Our target is the Roadblock/LAMTOR2 domain-containing protein from the Asgard group.

Target sequence: MVNTIKRTIRIIQSNYPSIRGACVFTSEGRIAFQTENMQLGSDASRLLQVWQQNQKEFTIKHLNFVTALRDKNSFVGINPSGATSIICGTGRGTWYVAVFVPMDVDKTSILKECQRAAKSIESTTSIFSI

Starting nanobody, numbered sequentially along the chain: EVQLVESGGGLVQAGGSLRLFCAASGFTISSNIMAWLRQAPGKRREWVALIMSDGDTFYADSVKDRFTISRDNAKNTVSLQMNSLKPEDTAIYFCARLDPGLRLLWGQGTQVTVSS

Predicted starting complex, target first:
């Protein structure tokens, strides 16, 4: 499980070297994997609350964000100062893949990769929560 | 070709007002998140105001209740009304757009100088 998650994240980082960090967590906010530069901790649960409540302004890791894109499977927050963006994707809402990226990169392709990674993790985990 | 051209900057006394304009071409502003950013000498670029595609607006705490972002969809322009200006508002002001790739792209900027 964790080795599959690590491999999935390694592939995304190889394809998108602009990614500055990654975090994989469940719908309950439980972190299964996070890189040194994206240790969300309790902010994983906060991100899910922001998403579910359609909050338009929020704070993660002491950075202020505005919600730029939110739908069922997609979330993008931008830091208005241009320092970073947070991208989060899911397949069926049981597993989430989040990354930090620079403001000047194409986020649409990275978002699709986050969703694809989440779907892959969802497929390899039991139907029952682990 | 996508372009953002800022104008309306200048020198103004503290307590005064100034209105900045941003002319957009090559895209429709009403379908995009538009913003004003600023950069003071020796400081990092900071956000000032945002206007969402649905018309909702957001402001940095330092400018709240003094600045107003607005747009004119017919003219394809974004404006920033700046009232009660302070010397700390001195900066280069940039108009910005969130493009289809969700990148924040900005123009050349316009200088605002507030003297005491």
């Amino acid at each position: 499980m964790v080795n599959t998650i690590k491999r999935t994240i390694r592939i995304i980082q190889s394809n998108y070297p602009s990614i500055r960090g990654a975090c994989v967590f469940t719908s309950e906010g439980r972190i299964a994997f996070q890189t040194e530069n994206m240790q969300l901790g309790s902010d994983a649960s906060r991100l899910l609350q922001v998403w579910q409540q359609n909050q338009k302004e929020f704070t993660i890791k002491h950075l202020n964000f505005v919600t730029a894109l939110r739908d069922k499977n997609s979330f993008v927050g931008i830091n208005p100062s241009g320092a970073t963006s947070i991208i989060c994707g899911t397949g069926r809402g049981t597993w989430y893949v989040a990354v930090f990226v620079p403001m000047d990169v194409d986020k649409t392709s990275i978002l699709k990769e986050c969703q694809r990674a989440a779907k892959s993790i969802e497929s390899t985990t039991s139907i029952f929560s682990i | 070709e996508v372009q953002l051209v800022e104008s309306g900057g200048g020198l103004v006394q503290a307590g005064g007002s100034l209105r900045l304009f941003c002319a957009a071409s090559g895209f429709t502003i009403s379908s995009n998140i538009m913003a004003w950013l600023r950069q003071a000498p020796g400081k990092r670029r900071e956000w000032v105001a945002l206007i969402m595609s649905d018309g909702d607006t957001f402001y940095a705490d330092s400018v709240k209740d003094r600045f107003t972002i607005s747009r004119d969809n017919a003219k394809n322009t974004v404006s920033l009304q700046m009232n009660s200006l302070k010397p700390e508002d001195t900066a280069i002001y940039f108009c910005a757009r969130l493009d289809p790739g969700l990148r924040l792209l900005w123009g050349q900027g316009t200088q605002v100088t507030v003297s005491s």

Every structure and every binding outcome here is computed, not measured in an experiment.

The first mutant carries two substitutions, I33P in CDR1 and L102K in CDR3. In the parent sequence, Ile33 packs against the target's Ala68. Leu102 sits against the target's Leu69, Val76 and Lys107, and its backbone hydrogen-bonds to Lys107. Predicted affinity is lower, so the parent sequence stays. The model gives no reliable placement for either new residue. A likely reason is that Lys102 brings a positive charge up to the target's own Lys107, but Pro33 may share the blame.

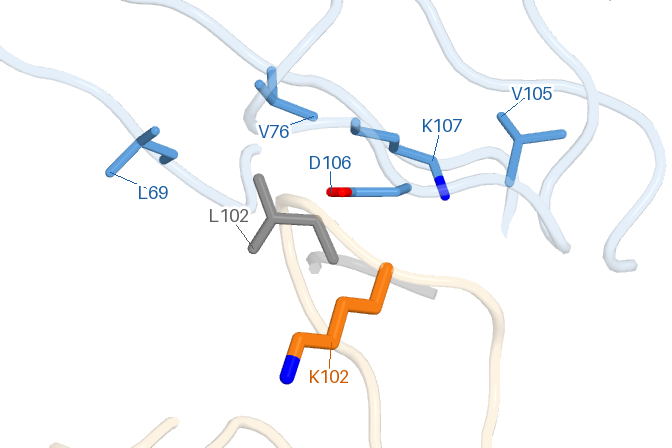
L102K laid onto the parent's pose, with the old side chain in gray, the new one in orange and target residues including Leu69, Val76 and Lys107 in blue. Here and below, any dashes link polar atoms that lie close in one sampled model; the text follows the consensus of the predictions, so the two can differ.

Next come I29V in CDR1 and L50M in CDR2. Ile29 has no steady contact with the target, while Leu50 rests on the target's Pro80. This mutant comes out ahead in the prediction and becomes the new parent sequence. Val29 still touches nothing steadily. Met50 now packs against the target's Val66 and Ile78, and Leu104 gains a backbone-to-backbone hydrogen bond with the target's Met103, although Asp54 loses its salt bridge to the target's Lys56. Methionine is longer and more flexible than leucine, which may help it reach those two hydrophobic residues. The pair was changed together, so the credit isn't strictly settled.

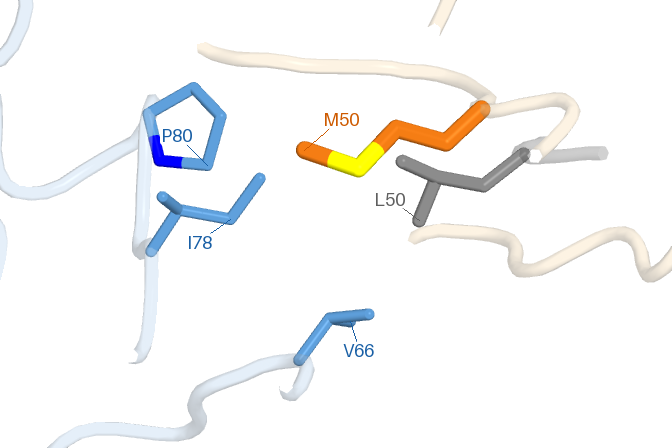
L50M in CDR2, with the target's Val66, Ile78 and Pro80.

Now we take F58L in CDR2 together with L104F in CDR3. Phe58 packs on the target's Lys56, Glu57 and Val66. Leu104 packs on the target's Met103 and holds that backbone hydrogen bond with it. In the prediction, the double mutant falls behind, and the parent sequence is kept. Leu58 makes only marginal contact with Glu57 and Val66. Phe104 reaches Ile78 as well as Met103, but the backbone hydrogen bond is gone, and Met50 lets go of Ile78. The smaller side chain at 58 probably gives up useful surface in this context, though the two changes can't be separated.

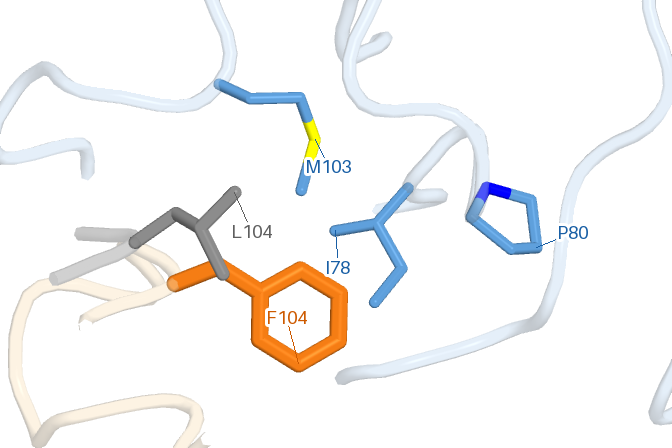
L104F in CDR3, with the target's Ile78, Pro80 and Met103.

We stay in CDR3 for G101F and R103I. Gly101 pairs backbone to backbone with the target's Lys107, and Arg103 lies along the target's Asp104, Val105 and Asp106. Predicted affinity drops by a large margin, and the parent sequence stands. Neither new residue can be placed with confidence. One plausible reason is bulk: phenylalanine puts a big side chain where glycine has none. Losing the arginine could matter too, and this mutant can't tell us which change hurts more.

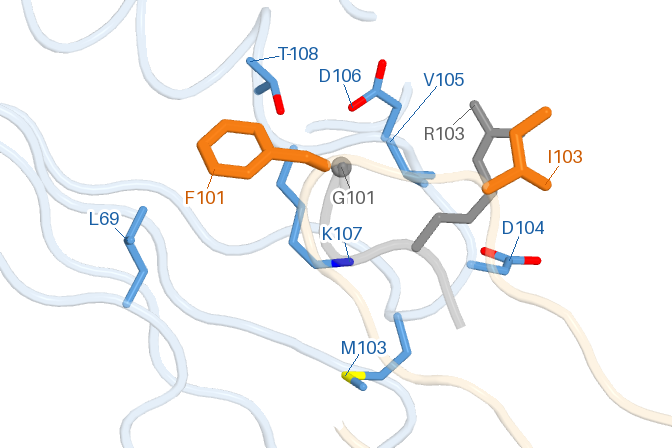
G101F and R103I laid onto the parent's pose, near target residues including Asp104, Asp106 and Lys107.

Position 58 comes up again, this time as F58S, alongside L104V. The old residues are the same as before: Phe58 against the target's Lys56, Glu57 and Val66, and Leu104 against Met103 with its backbone hydrogen bond. The mutant lands far behind the parent sequence in the prediction, so nothing is carried forward. The model is unsure where both new side chains go. Both are smaller than what they replace, so lost contact area is a reasonable guess, with the blame shared between them.

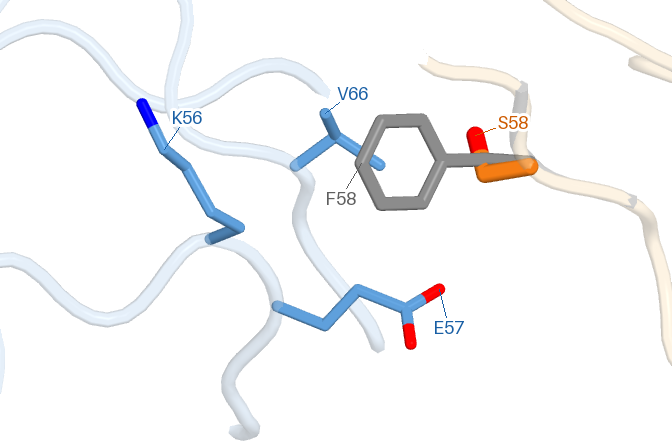
F58S laid onto the parent's pose, with the target's Lys56, Glu57 and Val66.

Here is a single substitution, L104A. Leu104 has the same two links to the target's Met103, side-chain packing and a backbone hydrogen bond. With alanine there, predicted affinity is much lower, and we keep the parent sequence. Ala104 has no dependable pose. Since nothing else changes, the loss belongs to this position, and the likely cause is that alanine is too small to cover Met103.

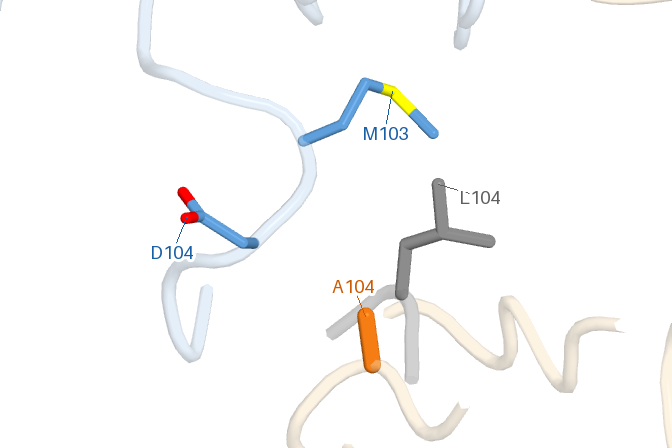
L104A laid onto the parent's pose, with the target's Met103 and Asp104.

The following mutant puts lysine at two places in CDR3, G101K and R103K. Recall that Gly101 makes the backbone pairing with the target's Lys107, and that Arg103 packs along Asp104, Val105 and Asp106. Predicted affinity again decreases strongly, and the parent sequence remains. Neither lysine is confidently positioned. Lys103 keeps the positive charge, so loss of charge at 103 can't be the explanation here. Lys101, though, adds both bulk and a positive charge close to the target's Lys107, which probably doesn't help.

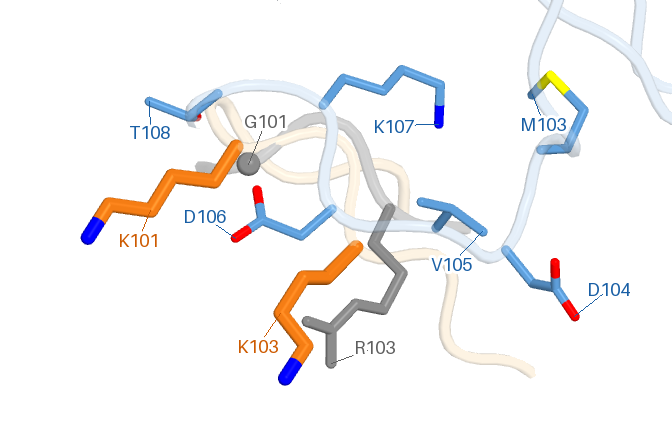
G101K and R103K laid onto the parent's pose, near target residues including Asp104, Asp106 and Lys107.

What about R103T with L104W? Arg103 is the residue beside the target's two aspartates, and Leu104 is the one on Met103. The computed result is far worse than the parent sequence, which therefore stays. The model commits to no position for Thr103 or Trp104. Threonine is short and neutral, so it likely can't replace arginine next to Asp104 and Asp106. Whether tryptophan adds to the damage is left open.

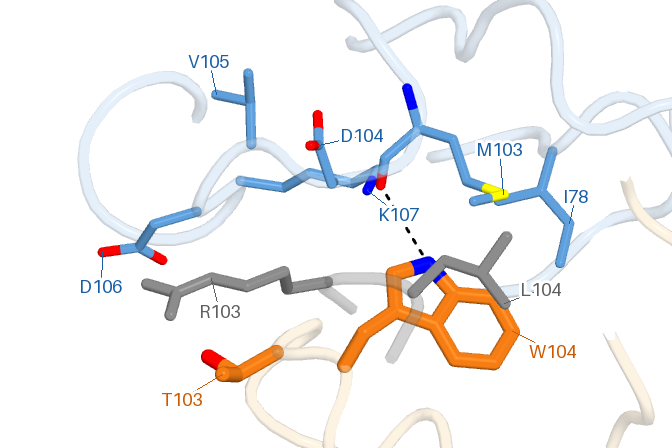
R103T and L104W, near target residues including Ile78, Met103, Asp104 and Asp106.

Back in CDR2, we pair M52Y with F58L. Met52 packs on the target's Val66, and Phe58 covers Lys56, Glu57 and Val66. Predicted affinity increases, and this mutant becomes the parent sequence. The side chain of Tyr52 now hydrogen-bonds to the backbone of the target's Thr67. Leu58 keeps only Lys56, while the framework residue Trp47 picks up Glu57 and Val66, and Met50 loses Ile78. The tyrosine's new polar contact is a likely contributor, but the smaller residue at 58 may also make room for Trp47, so the gain belongs to the pair.

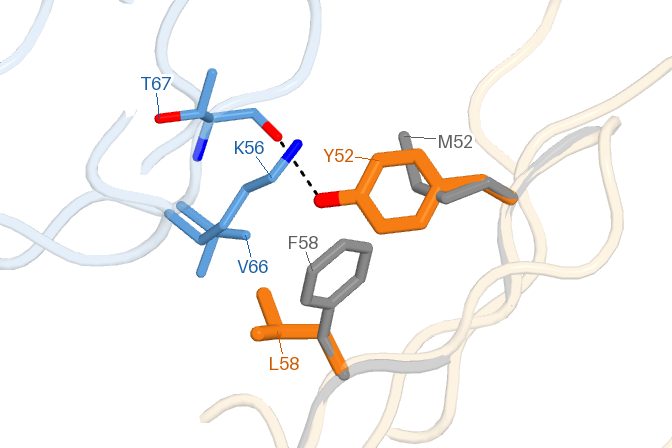
M52Y and F58L, with the old binder laid onto the new pose and the target's Lys56, Val66 and Thr67 shown.

From this new parent sequence, we try Y52R and R103H. Tyr52 holds the hydrogen bond to the backbone of the target's Thr67, and Arg103 still packs along Asp104, Val105 and Asp106. The mutant comes out far behind in the prediction, and both substitutions are dropped. Neither residue settles into a trustworthy pose. Histidine is mostly uncharged near neutral pH, so it probably suits the two aspartates less well than arginine does. Arg52 may be at fault as well.

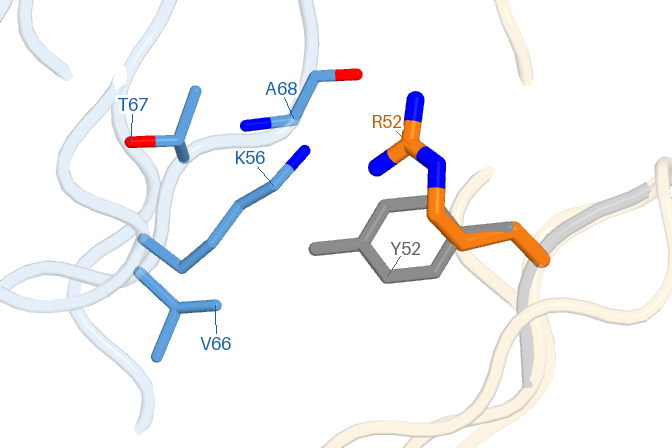
Y52R laid onto the parent's pose, with the target's Lys56, Val66, Thr67 and Ala68.

Then L102Q, on its own. Leu102 packs on the target's Leu69, Val76 and Lys107, with its backbone hydrogen-bonded to Lys107. Predicted affinity is lower, and the parent sequence is unchanged. Yet the contact list looks healthy: Gln102 touches Ala68, Leu69 and Val76 and keeps the backbone hydrogen bond, Tyr52 gains packing on Lys56, and Asp54 and Asp56 both form salt bridges with Lys56. The probable cost is a polar side chain pressed against a hydrophobic patch, so counting contacts alone would mislead us.

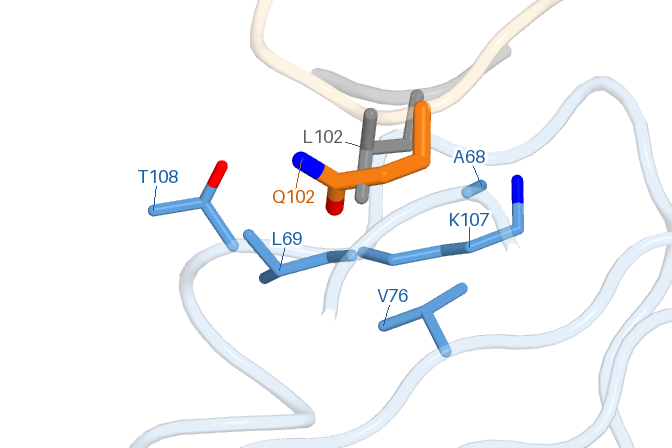
L102Q in CDR3, near target residues including Ala68, Leu69, Val76 and Lys107.

R103F and L104V go in together next. Arg103 lies along Asp104, Val105 and Asp106 of the target. Leu104 packs on Ile78 and Met103 and pairs with Met103 through the backbone. The prediction puts this mutant far below the parent sequence, which we keep. The binder shifts, and neither Phe103 nor Val104 keeps a steady contact. Leu102 loses its packing on Leu69 and its hydrogen bond to Lys107, and Trp47 leaves Glu57. Tyr52, Asp54 and Asp56 all gain contacts with Lys56, without rescuing the result. Phenylalanine has no charge to offer the aspartates, which may be part of the problem.

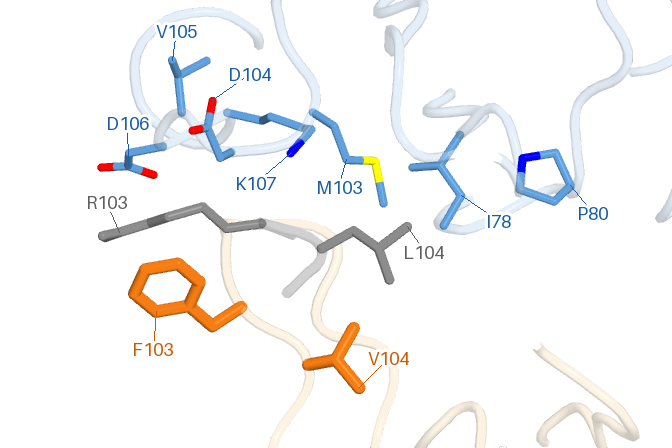
R103F and L104V, near target residues including Ile78, Met103, Asp104 and Asp106.

Now L104F by itself. In the current parent sequence, Leu104 packs on the target's Ile78 and Met103 and has the backbone hydrogen bond with Met103. Predicted affinity is higher, and L104F joins the parent sequence. Phe104 gives up that hydrogen bond but packs on Ile78, Pro80 and Met103. Elsewhere, Trp47's backbone hydrogen-bonds to Ser81, Tyr52 packs on Lys56, and Asp56 forms a salt bridge with Lys56, while Trp47 loses Glu57. The larger aromatic ring probably covers more of the hydrophobic surface.

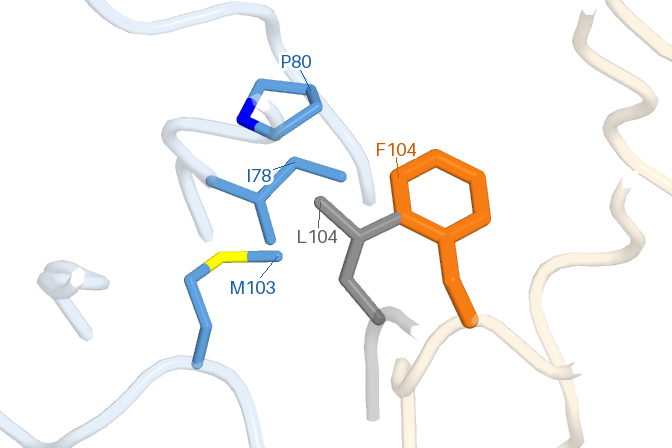
L104F in CDR3, with the target's Ile78, Pro80 and Met103.

Consider Y52V with L98V. Tyr52 packs on the target's Lys56 and hydrogen-bonds through its side chain to the backbone of Thr67. Leu98, in CDR3, packs on Ala68 and Ile78. Predicted affinity falls sharply, and the parent sequence holds. No firm pose emerges for either valine. Valine has no hydroxyl, so it can't replace tyrosine's hydrogen bond, though the trimmed residue at 98 may also count.

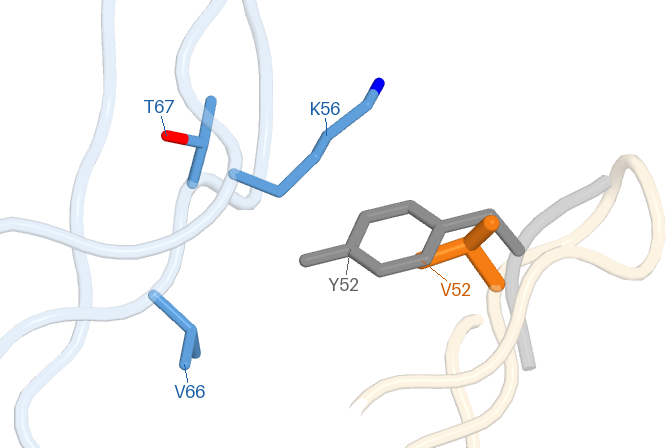
Y52V in CDR2, with the target's Lys56, Val66 and Thr67.

T57K is another single substitution in CDR2. Thr57 makes no steady contact with the target. The prediction calls it level with the parent sequence, which stays as it is. Lys57 makes no steady contact either, and that likely explains why so little changes.

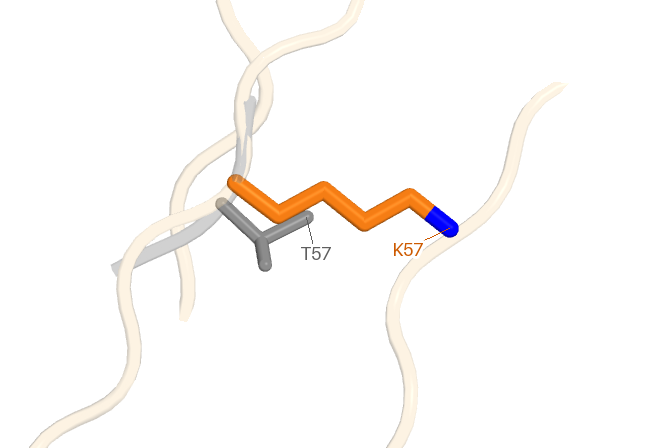
T57K in CDR2, where no target residue is close enough to be drawn.

Its neighbor gives us D56S. Asp56 forms a salt bridge with the target's Lys56. Predicted affinity is essentially unchanged, and the substitution isn't adopted. Ser56 only grazes Lys56. Losing a charge pair without a penalty suggests that this one contributes little overall, perhaps because Asp54 also faces Lys56.

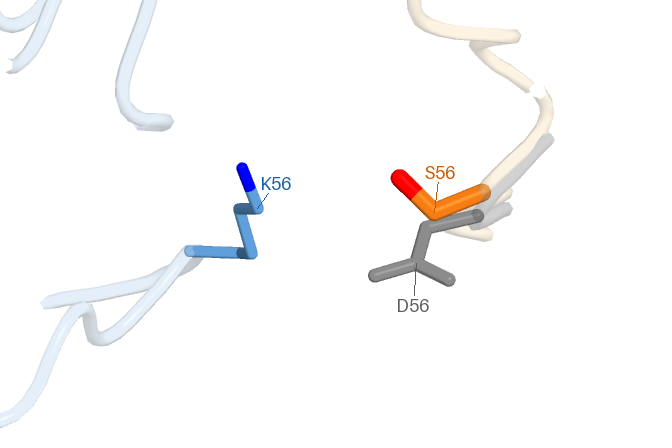
D56S in CDR2, with the target's Lys56.

That brings us to D54S and L58V together. Asp54 has its own salt bridge with the target's Lys56, and Leu58 packs on Lys56 and Val66. This mutant comes out about even with the parent sequence, so the parent is retained. Ser54 makes no steady contact, and Val58 has only a faint one with Glu57. Asp56 loses its salt bridge and Trp47 its hydrogen bond to Ser81. So many losses would suggest a decline, and the contacts don't explain why none is predicted.

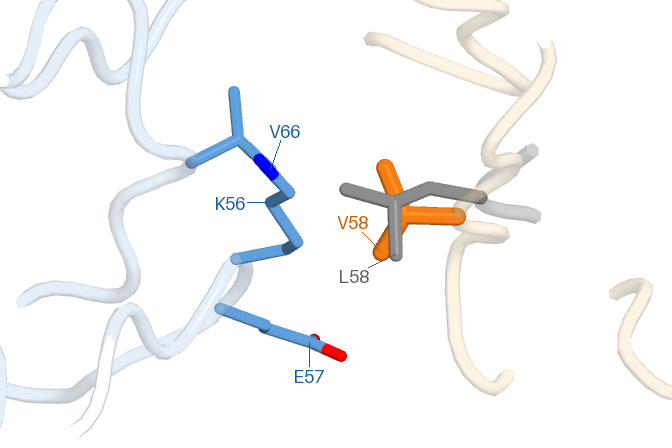
L58V in CDR2, with the target's Lys56, Glu57 and Val66.

The best design is therefore the parent sequence that took on L104F. It differs from the starting nanobody by I29V, L50M, M52Y, F58L and L104F, and its predicted affinity is far higher.

Best design: EVQLVESGGGLVQAGGSLRLFCAASGFTVSSNIMAWLRQAPGKRREWVAMIYSDGDTLYADSVKDRFTISRDNAKNTVSLQMNSLKPEDTAIYFCARLDPGLRFLWGQGTQVTVSS

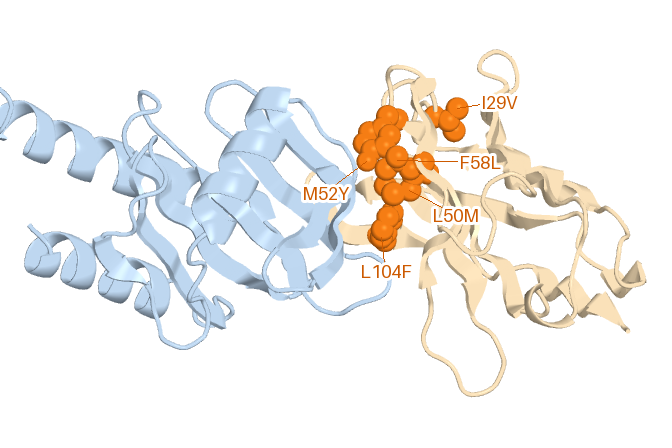
The whole complex, with the target in pale blue, the binder in pale orange and the side chains that differ from the start as orange spheres.

So what does this target want from a binder, as far as the predictions go? They favor a hydrophobic core in CDR3. Position 104 wants a large hydrophobic side chain: alanine alone is much worse than leucine, and phenylalanine alone is better, once Tyr52 and Leu58 are in place. With Met52 and a simultaneous F58L, that same phenylalanine sat in a losing pair, so context matters. Position 102 wants leucine against the target's Leu69 and Val76. Glutamine alone is worse there, and lysine lost in a pair.

Arginine at 103 looks well matched to the target's Asp104 and Asp106. Isoleucine, lysine, threonine, histidine and phenylalanine all came with large predicted losses, but always beside a second change, so this is a strong hint and not proof. The same caution applies to glycine at 101, where the safer choice is to avoid bulk and added positive charge near the target's Lys107.

In CDR2, methionine at 50 and tyrosine at 52 are favored, with tyrosine's side chain reaching the backbone of Thr67, though both arrived with partners. Position 58 depends on its surroundings: leucine works alongside Tyr52, and valine is tolerated in a pair. The acids at 54 and 56 suit the target's Lys56, but the predictions don't show either to be essential. Position 57 appears free to vary. Keep Ile33 and Leu98 against Ala68 for now, since their replacements were only tried in losing pairs. One untested spot remains: the binder's Asp61 sits near the target's Glu57, a pairing of like charges that a future substitution could relieve.